# Interface swaps in an antibody Fv against a DUF3892 domain

The starting design was an antibody Fv set against a helix of a DUF3892 domain-containing protein from Chloroflexota.

Target: MARAKFDIVIETVRYAADGRIEMARVFERRGAAFSDHVLLSREKLLEKIKSGKKCVTGQRTEFLAGTFKTDKPVQLIGDFISTSPGANKDLLENTPIF

Starting design: VH: EVKLEESGGGLVQPGGSMKLSCAASGFKYNLLTVDWVRQSPEKGLEWVAEIKDKDEGYAIHYAESVKGRFTVSRDDSKSSVYLQMNSLRAEDTGIYYCSGLAKSYWGQGTLVTVSA VL: QVVLTQSPGIMSASPGEKVTITCSASSSVEYMYWFQQKPGTSPKLWIYSTSNLESGVPARFRGSGSGTSYSLTISRMEAEDAATYYCQQNYNLPQTFGGGTKLEIK

Modelled complex:
Amino acid sequence: MARAKFDIVIETVRYAADGRIEMARVFERRGAAFSDHVLLSREKLLEKIKSGKKCVTGQRTEFLAGTFKTDKPVQLIGDFISTSPGANKDLLENTPIF
Amino acid sequence: EVKLEESGGGLVQPGGSMKLSCAASGFKYNLLTVDWVRQSPEKGLEWVAEIKDKDEGYAIHYAESVKGRFTVSRDDSKSSVYLQMNSLRAEDTGIYYCSGLAKSYWGQGTLVTVSA
Amino acid sequence: QVVLTQSPGIMSASPGEKVTITCSASSSVEYMYWFQQKPGTSPKLWIYSTSNLESGVPARFRGSGSGTSYSLTISRMEAEDAATYYCQQNYNLPQTFGGGTKLEIK
Repeated sequence: MARAKFDIVIETVRYAADGRIEMARVFERRGAAFSDHVLLSREKLLEKIKSGKKCVTGQRTEFLAGTFKTDKPVQLIGDFISTSPGANKDLLENTPIF
Repeated sequence: EVKLEESGGGLVQPGGSMKLSCAASGFKYNLLTVDWVRQSPEKGLEWVAEIKDKDEGYAIHYAESVKGRFTVSRDDSKSSVYLQMNSLRAEDTGIYYCSGLAKSYWGQGTLVTVSA
Repeated sequence: QVVLTQSPGIMSASPGEKVTITCSASSSVEYMYWFQQKPGTSPKLWIYSTSNLESGVPARFRGSGSGTSYSLTISRMEAEDAATYYCQQNYNLPQTFGGGTKLEIK
């Protein structure tokens, strides 16, 4: 039937000195619920996305447990992880840095 | 960058055993999921096994054709994955690849020949 | 086990022709993967999650499909596209590959 709307919510991101994503702080779908924060390396995030996991940026809402205010879908553009369709670098728009 | 290299193949008689190695480099934090895939003219590409990383509990799954005869293991301190093959049959003949990061990376393959 | 049937098994195309390779699954899967392999080399991931091109894959390639019916399309055949293409699914264990489609240049 209908697929889940998203599997991973990226809440904050850390970039390395070269501008590539070093680490993402996310919530992951675990069956009917989401995890607490999990740290994913760039390589692990790539593996998740390429394995069919739907990834978005967003924040957990304070008023409804396990619900999220989602912002933008995360895609692979060439070698880059980005929310922007024309990306030539890693870029998660509007995502706080940690 | 990420690089996979298989080794350990060769000629073996039916009923024999052999251990293949897959050495990985270029992963920043941990070796991720690794698949073993083999290829023969008769059967084409055939998935053999997968082993997940620590975050997924090192879960292991096998193709039915090798279950009970093959064992996958890993040693993260050496960035390596292994395939122990026992009770080998002629039908196990083929080129064995290790593949990682959702099959984005493949080694060059190692040939296993099972022949009397 | 999900059986993947590719069609055709072998085909030829002239430069500039549109090429379509199909992959039919014996039961529904959520997505499909495609691999390119040239003689003497390892398979290369070409298209992941049905429609996404792996880095370095020319824009003339396109993947599509859903359920049990998937395809790989080349909008204009190039000589370098001559290779064998395999579809693959990992939605249901065991993971399975199609039998391959050998694409030749005329």

Binder residues are marked VH or VL and numbered sequentially along each chain; unmarked residues are the target's. The VH loops covered Glu43, Lys44, Leu46 and Glu47. Both chains met Lys50 near the helix's end, and VL reached Arg3 and the stretch from Leu76 to Asp79. All structures and outcomes were computed, and none was tested experimentally. Each trial was compared with the best design so far, the parent sequence.

## Trial 1: VH L101E / VL Y31F

VH Leu101 in CDR-H3 lay against Glu43, Leu46 and Glu47, while VL Tyr31 in CDR-L1 grazed Arg3 and Ser51. Predicted binding was essentially unchanged. VH Glu101 only brushed Glu47, but VL Phe31 settled on Gly52, possibly offsetting the loss.

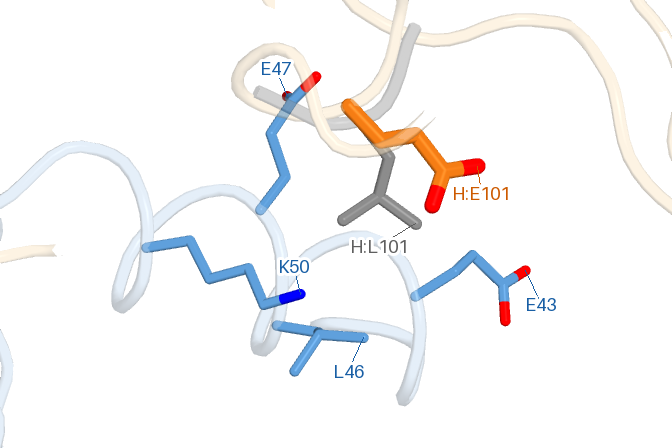
VH L101E near Glu43, Leu46, Glu47 and Lys50, with the old side chain gray, the new one orange and target residues blue. These views use one predicted model apiece and draw its polar contacts as dashes; the discussion ignores those that don't recur across predictions.

## Trial 2: VH T33Y / VL S49F

VH Thr33 in CDR-H1 hydrogen-bonded to Glu47, and VL Ser49 in CDR-L2 skimmed Ile49, Lys50 and Gly52. The pair was computed to be strongly unfavorable. No reliable pose emerged; either aromatic ring may have crowded the helix.

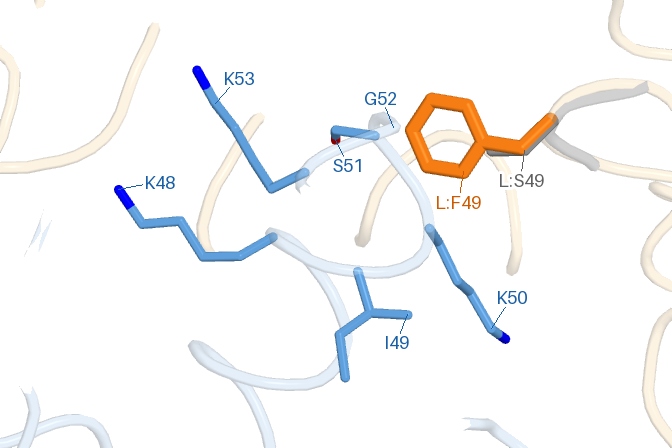
VL S49F, overlaid on the parent's pose, beside target residues Lys48 to Lys53.

## Trial 3: VH F27H / VH T33R

In CDR-H1, VH Phe27 lightly touched Glu43 and VH Thr33 bonded to Glu47. The variant came out level in the prediction. VH His27 made no lasting contact, while VH Arg33 kept the backbone bond to Glu47 and reached Ser51. A long, flexible side chain apparently fitted here.

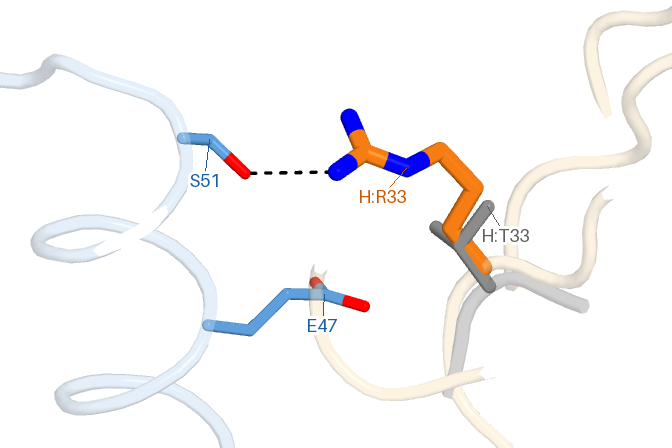
VH T33R with Glu47 and Ser51.

## Trial 4: VH Y29S / VH L32D

VH Tyr29 rested on Met23 and Ser41, and VH Leu32, also in CDR-H1, on Glu43, Lys44 and Glu47. Predicted binding was reduced. VH Ser29 hydrogen-bonded to Ser41 and Glu43. VH Asp32 formed a salt bridge with Lys48 but sat near Glu47, so repulsion and lost packing may have outweighed the gains.

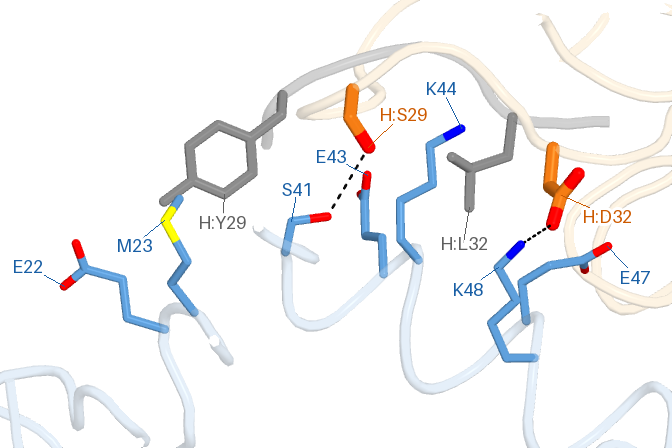
VH Y29S / VH L32D amid Met23, Ser41, Glu43, Lys44, Glu47 and Lys48.

## Trial 5: VL E30Q / VL S55V

VL Glu30 in CDR-L1 formed a salt bridge with Arg3, while VL Ser55 in CDR-L2 touched Gly78 and bonded to Asp79. The prediction hardly moved. VL Gln30 lost the bridge and VL Val55 lay against Gly78 and Asp79, suggesting that these outlying polar bonds were dispensable.

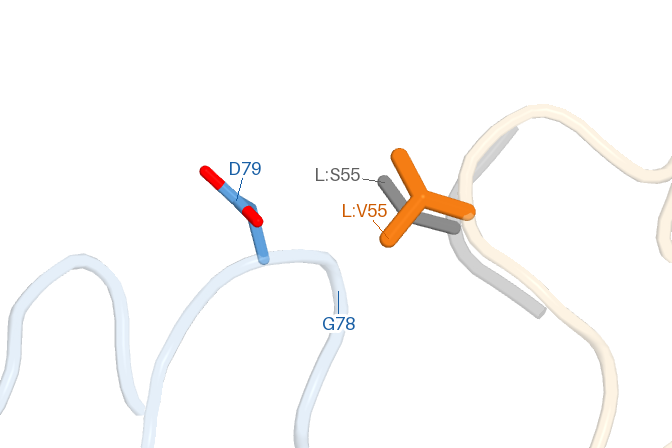
VL S55V beside Gly78 and Asp79.

## Trial 6: VH Y29L / VH L101S

VH Tyr29 covered Met23 and Ser41; VH Leu101 covered Glu43, Leu46 and Glu47. This variant came out behind in the prediction. VH Leu29 found no stable partner, VH Ser101 only grazed Glu47, and the pose shifted. Losing both packing patches probably loosened the fit.

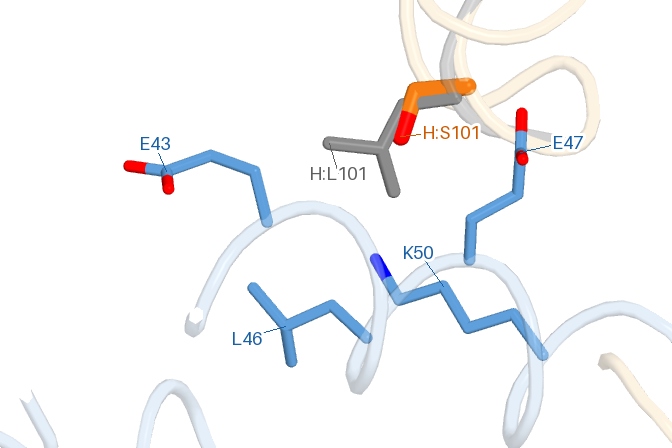
VH L101S near Glu43, Leu46, Glu47 and Lys50.

## Trial 7: VL Y31H

VL Tyr31 made only glancing contact with Arg3 and Ser51. Predicted binding was improved, and the variant became the parent sequence. VL His31 lay against Gly52, where the absence of a side chain lets a ring approach the backbone. VL Phe31 had done likewise, so this contact may not be the whole explanation.

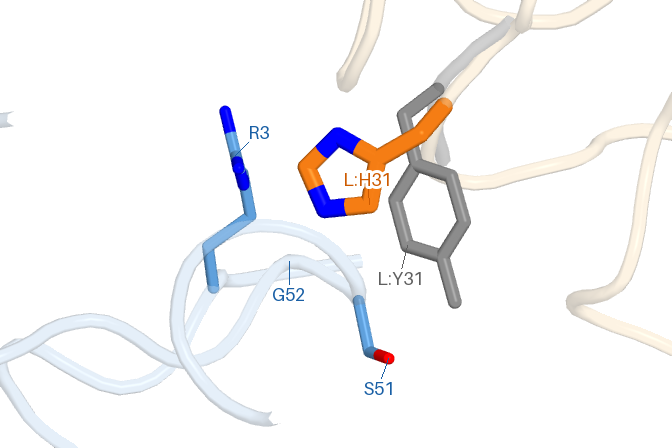
VL Y31H with Arg3, Ser51 and Gly52.

## Trial 8: VH Y29S / VL Y48S

VH Tyr29 leaned on Met23 and Ser41, and the framework residue VL Tyr48 on Lys50 and Leu76. The pair was computed to be favorable and was carried forward. VH Ser29 hydrogen-bonded to Glu43, VL Ser48 still touched Lys50, and VH Glu56 gained a salt bridge with Lys48. Smaller side chains perhaps let the helix seat better, though neither swap was tested alone.

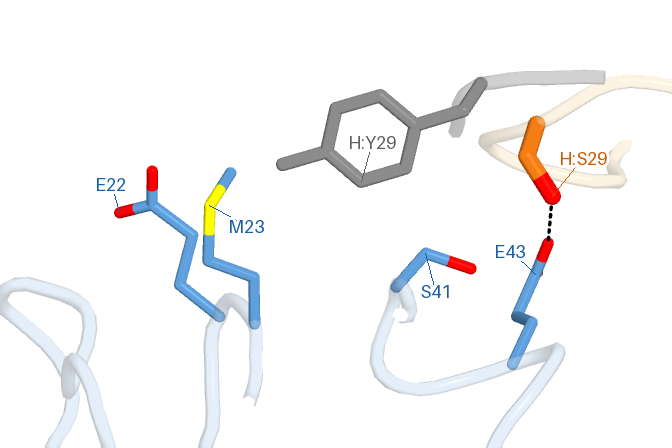
VH Y29S among Glu22, Met23, Ser41 and Glu43.

## Trial 9: VH L32I / VL N90D

VH Leu32 lay across Glu43, Lys44 and Glu47, while VL Asn90 in CDR-L3 bonded to the Ser51 backbone. The result fell behind in the prediction. VH Ile32 kept the same neighbors, but VL Asp90 lost its bond, plausibly because aspartate cannot donate one to a carbonyl. The CDR-H1 backbone also lost its bonds to Glu43.

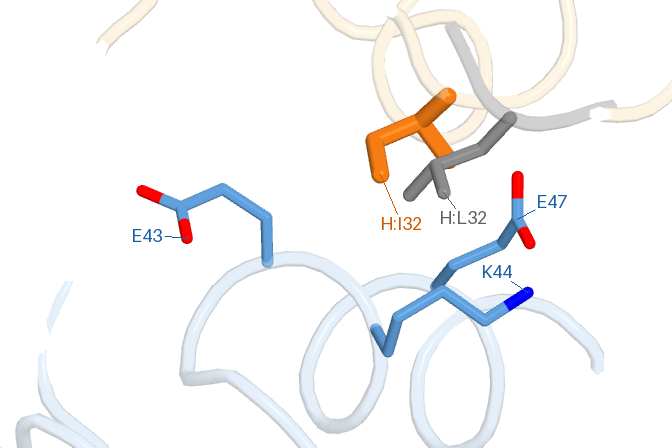
VH L32I against Glu43, Lys44 and Glu47.

## Trial 10: VH S104T / VL S49L

VH Ser104 in CDR-H3 hydrogen-bonded to Lys50, and VL Ser49 just reached Ile49 and Lys50. The variant came out ahead in the prediction and replaced the parent sequence. VH Thr104 preserved the bond, while VL Leu49 nestled against Ile49, Lys50 and Leu76. This added hydrophobic packing was a likely contributor, though it was not isolated.

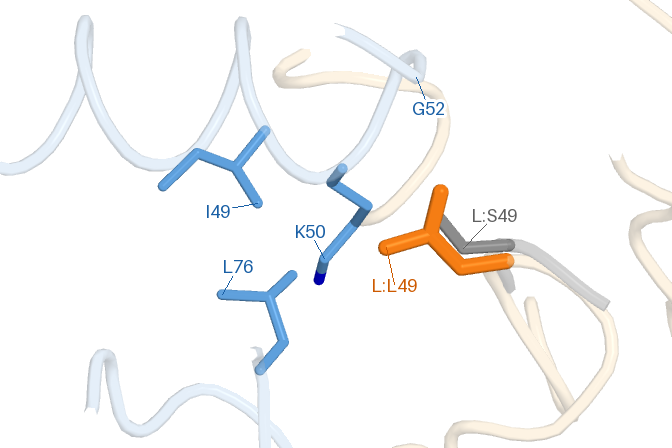
VL S49L with Ile49, Lys50, Gly52 and Leu76.

## Trial 11: VH A102G / VL S48E

VH Ala102 in CDR-H3 sat against Lys50 and Ser51, with VL Ser48 also touching Lys50. Predicted binding declined. VL Glu48 formed a salt bridge with Lys50, but VH Gly102 lost contact and VH Leu101 left Leu46. The charge pair apparently did not repay the lost packing.

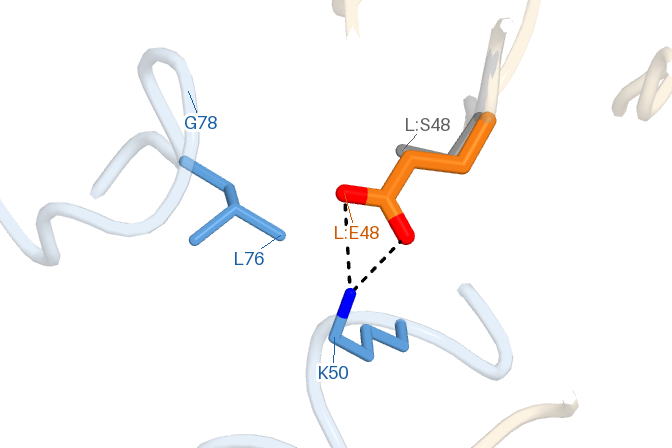
VL S48E near Lys50, Leu76 and Gly78.

## Trial 12: VL L53T

VL Leu53 in CDR-L2 lay at the fringe of Gly78. The swap was computed to be neutral. VL Thr53 was equally peripheral, which probably explains the indifference.

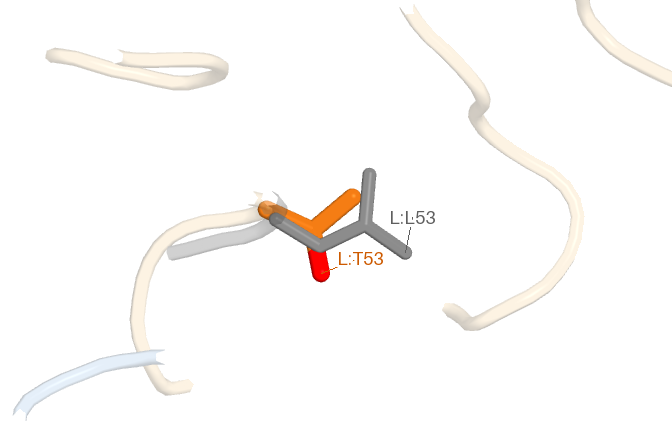
VL L53T, with no target residue close enough to draw.

## Trial 13: VH S29I / VH L32I

VH Ser29 bonded to Glu43, and VH Leu32 spanned Glu43, Lys44 and Glu47. The combination was computed to be unfavorable. VH Ile29 had no settled contact and VH Ile32 retained only Glu47. Branching near the backbone may have fitted CDR-H1 poorly to the helix.

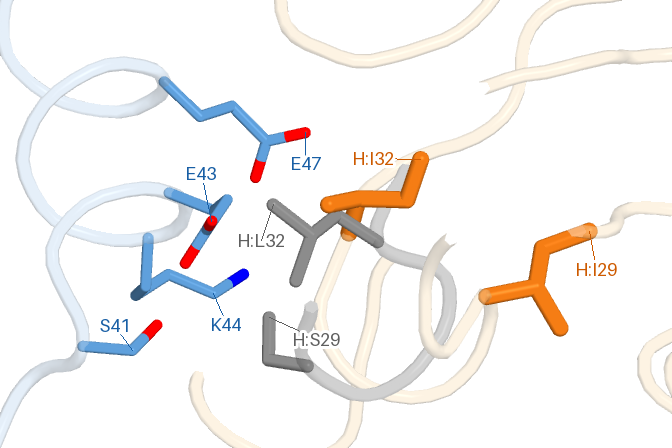
VH S29I / VH L32I near Ser41, Glu43, Lys44 and Glu47.

## Trial 14: VH F27P / VH S29M

VH Phe27 now rested on Glu43, to which VH Ser29 was bonded. Predicted binding stayed about the same. Neither new residue held a contact, and VH Lys28 lost its backbone bond to Glu43, implying that this edge contributed little.

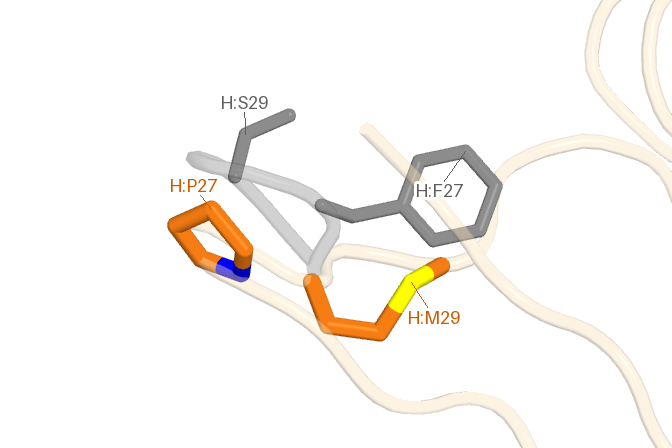
VH F27P / VH S29M, with the old binder laid onto the new pose and no target residue near enough to draw.

## Trial 15: VH S29V

This swap removed the VH Ser29 hydroxyl that bonded to Glu43. The variant kept pace with the parent sequence in the prediction. VH Val29 merely brushed Ser41 and Glu43, so the serine's bonds appeared inessential.

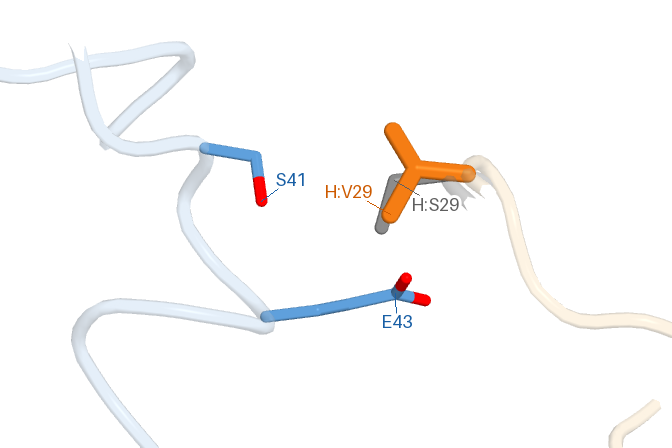
VH S29V beside Ser41 and Glu43.

## Trial 16: VH L101I / VH T104F

VH Leu101 contacted Glu43, Leu46 and Glu47, and VH Thr104 bonded to Lys50. Predicted binding was reduced. VH Ile101 reached only Glu47, and VH Phe104, lacking a hydroxyl, scarcely met Lys50. Either loss could have been responsible.

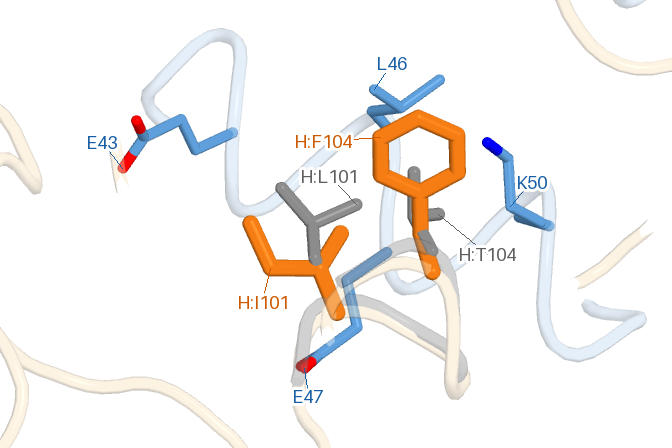
VH L101I / VH T104F with Glu43, Leu46, Glu47 and Lys50.

## Trial 17: VL S48R / VL N52R

VL Ser48 touched Lys50, while VL Asn52 in CDR-L2 lay on Leu76 and bonded to the Gly78 backbone. The pair came out behind in the prediction. VL Arg48 contacted Lys50 and bonded to the Leu76 backbone, but VL Arg52 only grazed Gln75. The lost asparagine contacts, or added positive charge near Lys50, may have been the cost.

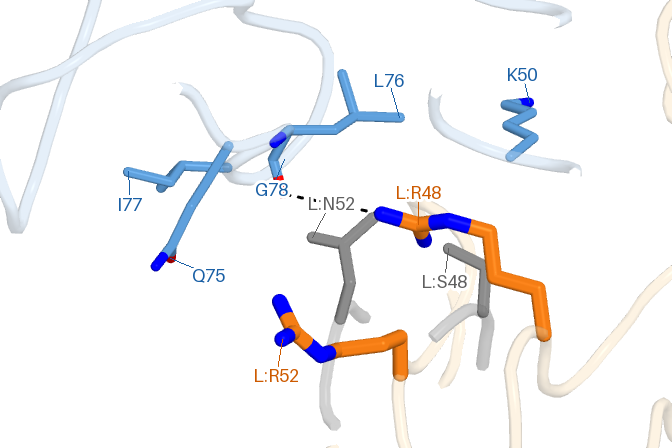
VL S48R / VL N52R near Lys50, Gln75, Leu76, Ile77 and Gly78.

## The final design and the target's preferences

The best design, from trial 10, carried VH Y29S / VH S104T / VL Y31H / VL Y48S / VL S49L. It came out far ahead of the start in the prediction, with a confidently modelled interface.

Final design: VH: EVKLEESGGGLVQPGGSMKLSCAASGFKSNLLTVDWVRQSPEKGLEWVAEIKDKDEGYAIHYAESVKGRFTVSRDDSKSSVYLQMNSLRAEDTGIYYCSGLAKTYWGQGTLVTVSA VL: QVVLTQSPGIMSASPGEKVTITCSASSSVEHMYWFQQKPGTSPKLWISLTSNLESGVPARFRGSGSGTSYSLTISRMEAEDAATYYCQQNYNLPQTFGGGTKLEIK

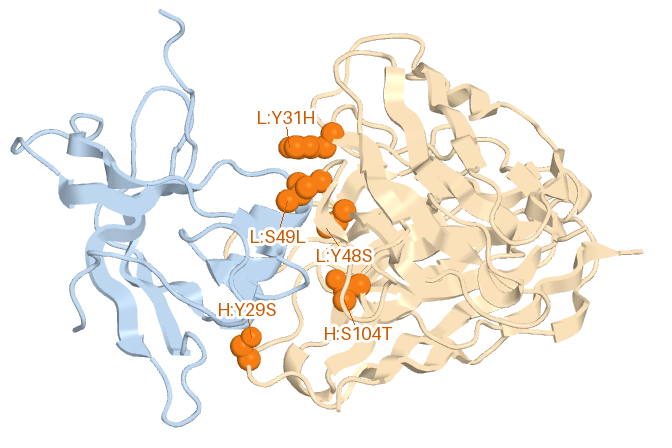
The final complex, with the target pale blue, the binder pale orange and the changed side chains as orange spheres.

The predictions favored a close fit along the helix from Glu43 to Ser51, although paired swaps left most individual contributions uncertain. Leucine suited VH 32 and VH 101, lying along the nonpolar parts of the helix side chains, and VL 49, beside Ile49 and Leu76. Around Lys50, the preferred residues were small: alanine at VH 102, threonine at VH 104 and serine at VL 48. Histidine was favored at VL 31, as were asparagines at VL 52 and VL 90 for bonding to the target backbone. VH Asp53, VH Glu56 and VL Glu54 paired with the helix lysines but were never varied.

VH 27, VH 29 and VL 53 appeared tolerant. The predictions argued against designs that replaced VH Leu32, stripped packing from CDR-H3, placed a charge at VL 48, or put aromatic rings at VH 33 and VL 49 together. A new salt bridge was no guarantee of better predicted binding when packing was lost with it.